Biochemist: The target is a bacterial nuclear transport factor 2 family protein: MTQAEGTQPLDELIEAVHWYFDALYEGDAELFAKVMHPRVRLFSATDEPMVELDLPTYMDIVRNRPSPASRNDPRHDRVLSIEVATPTTAHVRVQDAVLPKMFTDDLTFLRVDGQWKIVSKVWHYVLAEPGAPKV

The starting nanobody, numbered sequentially along its chain, is: EVQLQASGGGLVQAGGSLRLSCAASRSILDFFSVGWYRQAPGKQRELVASIINEEFQIYPDSVKGRFAISRDNAENTVYLQMNSLKPEDTAVYYCNTITRKRERFWGQGTQVTVSS

Every structure and outcome here is a computed prediction, with no lab measurement behind it. What does S50L/E55W/R102N do?

Structural biologist: It ranks far worse. In the binder's CDR2, Ser50 only grazes target Ile14, while Glu55 forms a salt bridge with target Arg78. In CDR3, Arg102 pairs with target Asp22 and rests against His18 and Trp19. The swaps remove both charges, but the model cannot place the variant reliably, so the cause is unclear. The starting design remains the parent sequence.

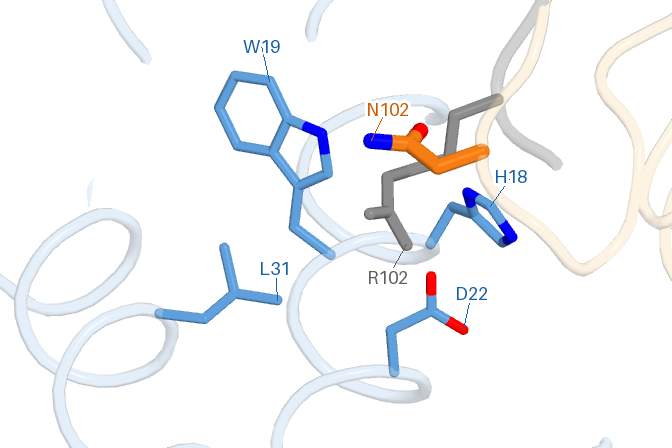
R102N near target His18, Trp19 and Asp22, with the old side chain gray, the new one orange and target residues blue. In every panel, a dashed line is a polar contact in that particular model; the text counts only contacts that most of the models share.

Biochemist: What about N53L?

Structural biologist: It ranks better and becomes the parent sequence. Asn53 in CDR2 hydrogen-bonds to the backbone of target Asp77. Leucine gives up that bond but lies against Asp77 and Phe21, and covering the aromatic ring with a nonpolar side chain probably repays the loss. The binder's framework Glu46 also reaches target Gln8.

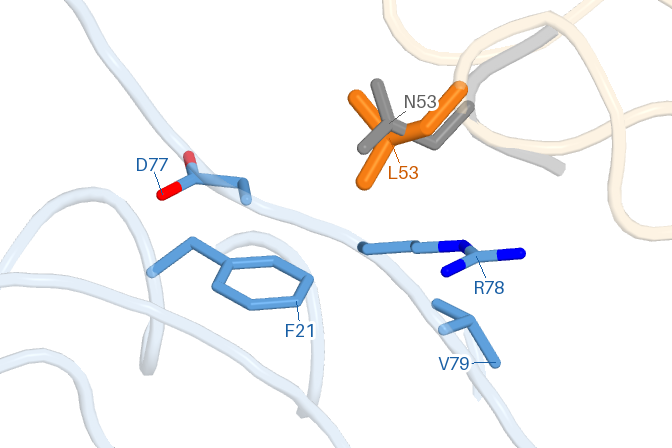
N53L beside target Phe21, Asp77, Arg78 and Val79.

Biochemist: And S33D/I58L/R102G?

Structural biologist: Predicted affinity rises, and all three swaps carry forward. Asp33 in CDR1 touches target Ile14, where serine had no lasting contact. In CDR2, Leu58 keeps target Ile82 and trades Leu10 for Ile14. Gly102 gives up the salt bridge to Asp22, which is therefore dispensable here. The binder's Phe32 also gains target Ile14 and Val17. Closer nonpolar packing may explain the gain, though no single swap can take credit.

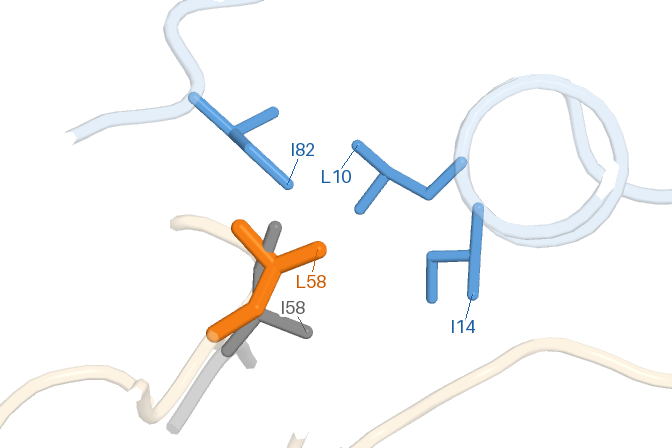
I58L among target Leu10, Ile14 and Ile82.

Biochemist: How does L53F/F56P/L58F fare?

Structural biologist: It underperforms badly in silico, with no dependable binding arrangement. In the parent sequence, Phe56 in CDR2 lies along the target strand from Val79 to Ile82, with Leu53 and Leu58 making nonpolar contacts on either side. Proline removes that ring and constrains the backbone, while the larger side chains at 53 and 58 may crowd the site.

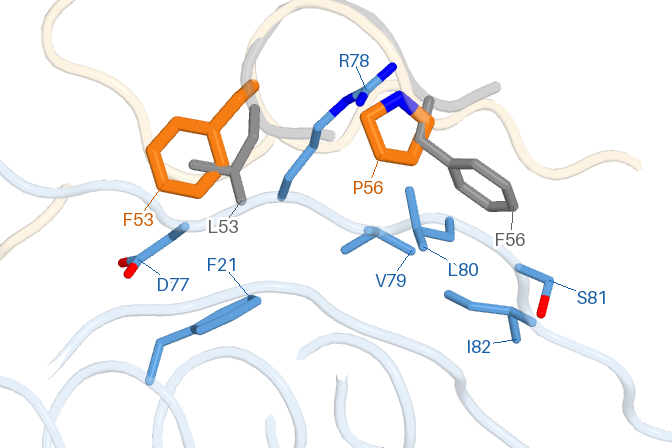
L53F/F56P overlaid on the earlier pose, with target Phe21 and Asp77 through Ile82.

Biochemist: What happens with G102T?

Structural biologist: It is predicted to impair binding. Gly102 only brushes target His18 and Trp19, whereas threonine presses against His18 and hydrogen-bonds to it. However, the binder's Arg100 loses its backbone hydrogen bond to that histidine, and framework Gln44 loses target Gly6. The new bond seems merely to replace an old one, and glycine may let CDR3 settle more comfortably.

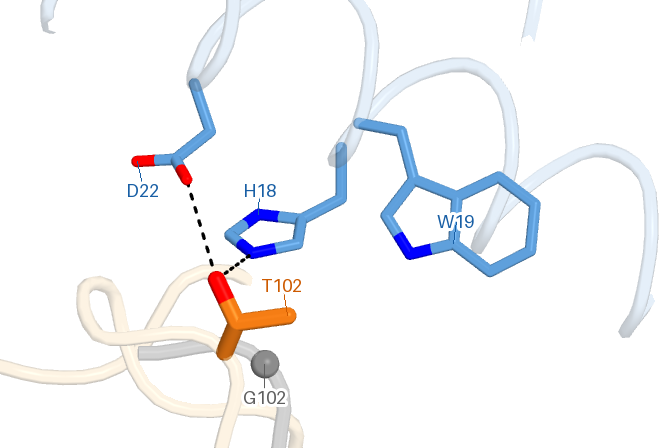
G102T near target His18, Trp19 and Asp22.

Biochemist: And D33L/L53I/F56Y?

Structural biologist: This variant ranks worse. Each new side chain keeps its predecessor's target partners: Ile14 for Leu33, Phe21, Asp77 and Arg78 for Ile53, and the strand for Tyr56. The tyrosine even adds a hydrogen bond to the Ile82 backbone. The binder's Ile98 loses target Glu15, but other contacts appear, so the contacts do not readily explain the decline.

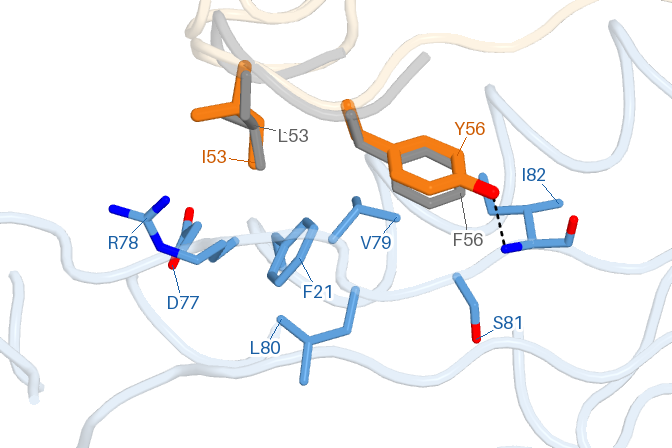
L53I/F56Y with target Phe21 and Asp77 through Ile82.

Biochemist: What does F31L/I98R/K101D do?

Structural biologist: It outperforms the parent sequence in silico and takes its place. In CDR3, Ile98 sat against target Glu15 and His18. Arg98 forms a salt bridge with Asp11 and runs alongside Ile14 and Glu15, although the binder's Arg104 loses its bridge to Glu15. Position 31 in CDR1 has no lasting contact either way, and 101 only skims the target. A long, positive side chain plausibly suits this acidic helix face, but the swaps are not separated here.

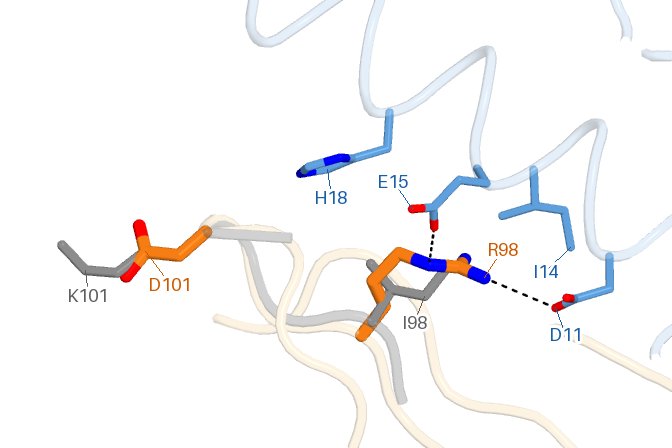
I98R/K101D with target Asp11, Ile14, Glu15 and His18.

Biochemist: How about F32L?

Structural biologist: Predicted affinity falls steeply. Phe32 in CDR1 covers target Ile14, Val17, His18 and Phe21, while leucine holds none of them. The binder shifts, and its Arg98 loses Asp11 and Glu15. The broad ring appears to anchor the pose in a way that a smaller nonpolar side chain cannot.

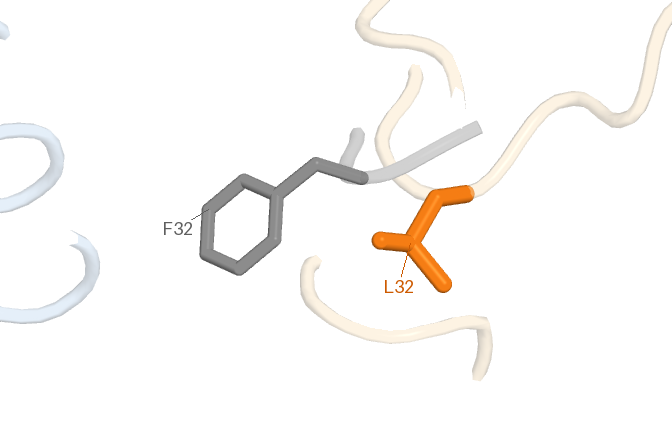
F32L, with the old binder overlaid on the new pose and no target residue near enough to draw.

Biochemist: And R98E?

Structural biologist: The variant is far less likely to bind, by the model, which finds no convincing placement for it. Glutamate cannot make arginine's salt bridge to target Asp11, and in the old pose it would put negative charge near both Asp11 and Glu15. Repulsion is a likely contributor.

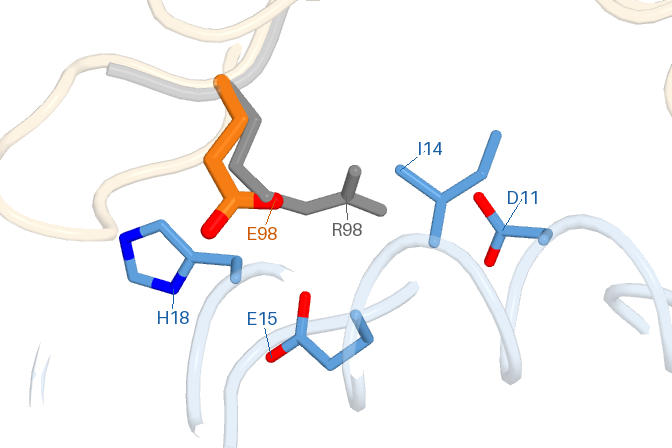
R98E overlaid on the earlier pose, with target Asp11, Ile14, Glu15 and His18.

Biochemist: What comes of F56A/R98K/D101Q?

Structural biologist: It ranks much worse. Ala56 reaches only target Val79, leaving the rest of the strand that phenylalanine covered. Lys98 pairs with Glu15 instead of Asp11, and the binder's Arg104 also loses its bridge to Asp11. Gln101 remains peripheral. Both the uncovered strand and the lost charge pairs could contribute.

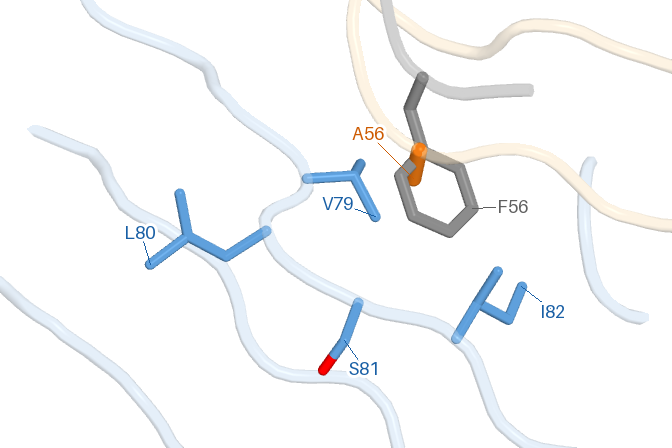
F56A beside target Val79, Leu80, Ser81 and Ile82.

Biochemist: And F32K/I52R/F56Y?

Structural biologist: These swaps are predicted to impair binding severely, and no trustworthy pose emerges. The binder's Phe32 and CDR2 Ile52 both contact target Ile14, so the variant brings positive charges to a largely nonpolar patch, where burying them is probably costly. The part played by Tyr56 on the strand cannot be separated out.

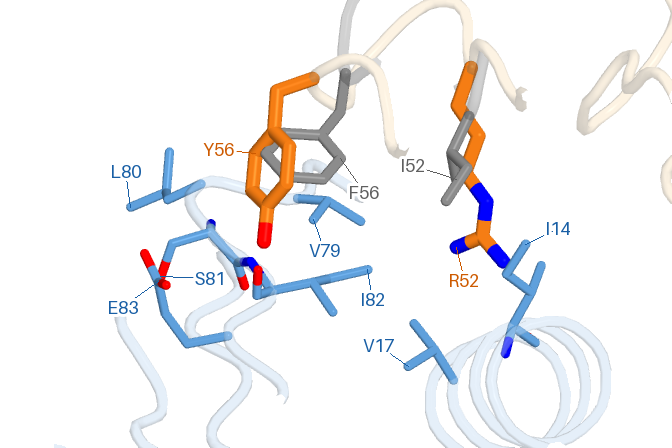
I52R/F56Y overlaid on the earlier pose, with target Ile14, Val17 and Val79 through Glu83.

Biochemist: How does L53I/F56V/R98Y do?

Structural biologist: Predicted affinity drops a long way. Ile53 loses leucine's hold on the target, and Val56 retains only Val79 and Ile82. Tyr98 hydrogen-bonds to target Trp19 but cannot form the salt bridge to Asp11. The binder's Glu55 also loses its pairing with Arg78, so the interface seems to loosen in several places.

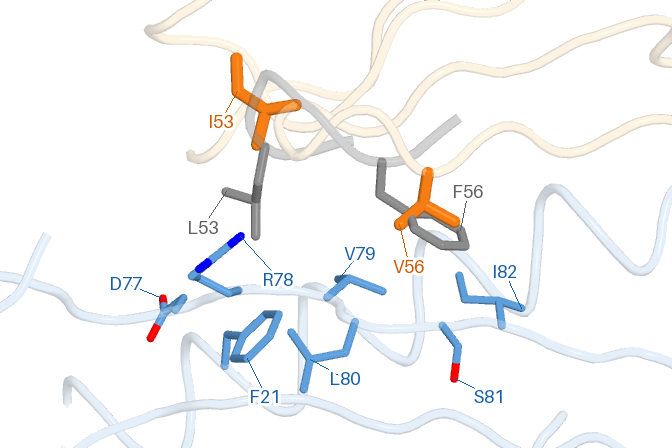
L53I/F56V with target Phe21 and Asp77 through Ile82.

Biochemist: What about L53Y/R98L/T99Y?

Structural biologist: It underperforms by a wide margin in silico. Tyr53 keeps target Phe21 and Asp77 but loses Arg78. Leu98 touches only His18, and Tyr99 in CDR3 loses threonine's faint contact with that residue. Neither 98 nor the binder's Arg104 now pairs with Asp11, which may be the main cost.

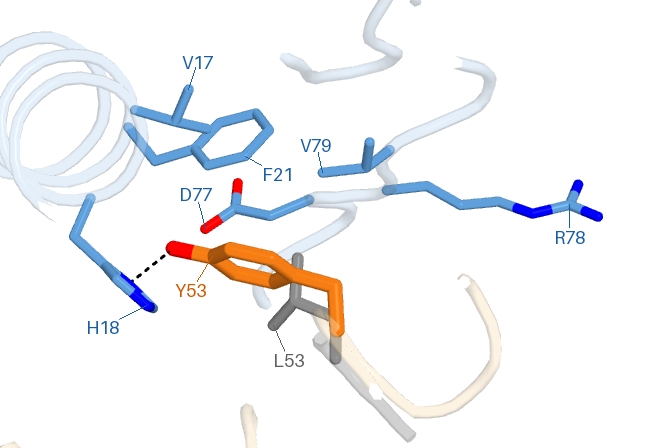
L53Y near target Val17, His18, Phe21, Asp77 and Arg78.

Biochemist: And I52F/R98H/G102D?

Structural biologist: That ranks far worse. Phe52 extends from target Ile14 to Val79 and Ile82, but its neighbor Leu53 loses Phe21 and Asp77. His98 hydrogen-bonds to Glu15 and gives up Asp11. Asp102 bonds to His18, yet sits close to target Glu15 and Asp22, where like charges probably repel.

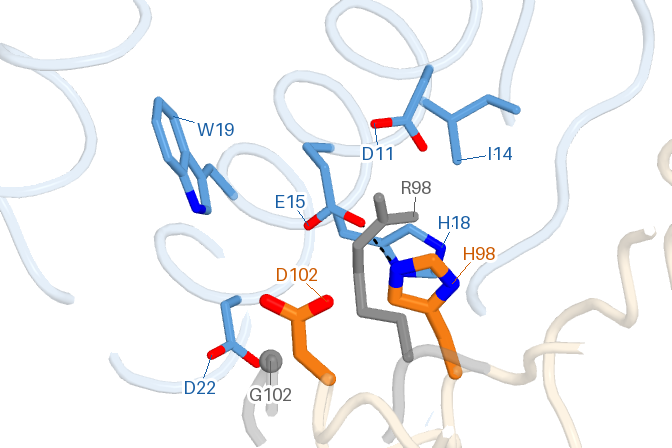
R98H/G102D with target Asp11, Glu15, His18 and Asp22.

Biochemist: What does F32Y/I52F/Y59V do?

Structural biologist: By the model, it is much less likely to bind. Tyr32 adds hydrogen bonds to the target backbone at Ile14 and His18 but loses Val17. Val59 in CDR2 drops tyrosine's light touch on target Leu10. Phe52 again reaches the strand while Leu53 again loses Phe21 and Asp77, hinting that extra bulk at 52 displaces its neighbor. The salt bridge from Glu55 to target Arg78 also goes.

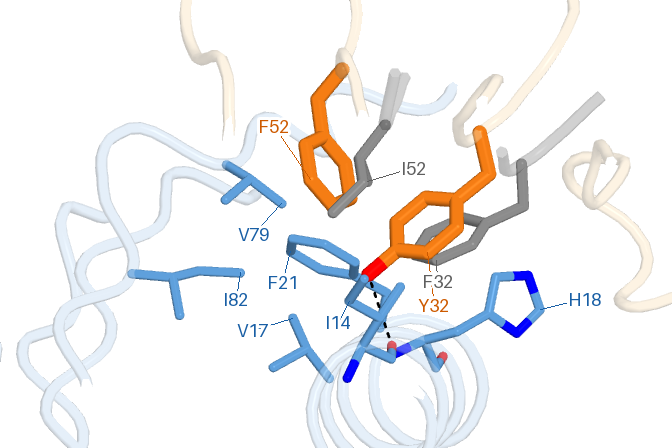
F32Y/I52F among target Ile14, Val17, His18, Phe21, Val79 and Ile82.

Biochemist: And R98K by itself?

Structural biologist: Predicted affinity falls sharply. Lysine keeps the charge but turns to hydrogen-bond with target His18, leaving Asp11, Ile14 and Glu15. Positive charge alone is thus not enough. Arginine's longer reach and flat, multiply bonding tip probably let it pair with Asp11 while lying along the helix.

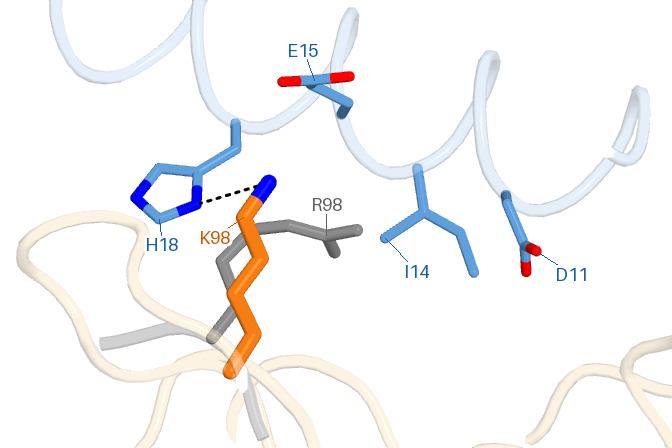
R98K with target Asp11, Ile14, Glu15 and His18.

Biochemist: How about E55D?

Structural biologist: It ranks about the same, so the parent sequence stays. The shorter aspartate still forms the salt bridge to target Arg78, suggesting that this pairing tolerates either length. The binder's Arg100 gains a bridge to target Asp77 without any clear benefit.

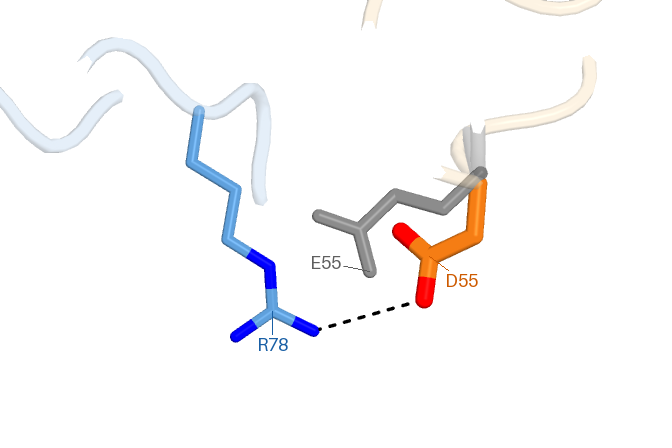
E55D beside target Arg78.

Biochemist: Which design is best overall?

Structural biologist: The one combining N53L, S33D/I58L/R102G and F31L/I98R/K101D. It ranks far better than the start and has a confidently predicted interface: EVQLQASGGGLVQAGGSLRLSCAASRSILDLFDVGWYRQAPGKQRELVASIILEEFQLYPDSVKGRFAISRDNAENTVYLQMNSLKPEDTAVYYCNTRTRDGERFWGQGTQVTVSS

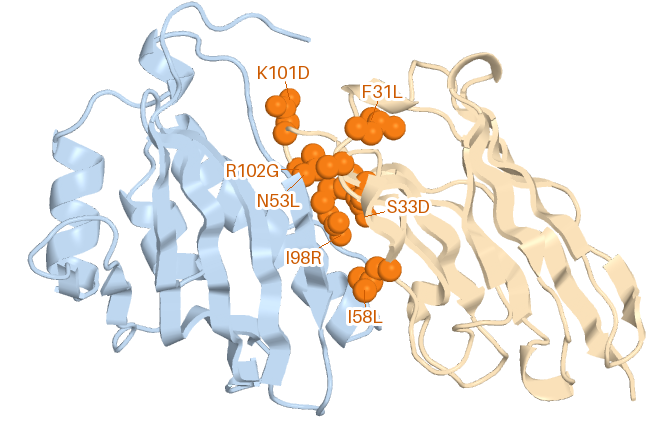
The final complex, with the target pale blue, the binder pale orange and side chains that differ from the start as orange spheres.

Biochemist: So what does this target want from a binder?

Structural biologist: The predictions favor nonpolar side chains fitted across the target's helix and strand. Binder Phe32 covers Ile14, Val17, His18 and Phe21, and Phe56 lies along Val79 to Ile82. Medium-sized aliphatic residues fill in around them: Ile52, Leu53 and Leu58. The clearest single-swap evidence supports phenylalanine at 32, leucine at 53, arginine at 98 and glycine at 102.

Around that core, the predictions favor complementary charges, with Arg98 and Arg104 pairing with target Asp11, and either glutamate or aspartate at 55 facing Arg78. Framework Tyr37 also hydrogen-bonds to Asp11, while Leu47 and Pro60 rest against Leu10.

They argue against shrinking Phe32 or replacing Arg98, even with lysine. Less certainly, because these swaps come in combinations, they disfavor a small residue at 56, bulk at 52, charges in the nonpolar patch and an acid at 102. An added hydrogen bond is a poor guide by itself, since several variants gain one and still rank worse.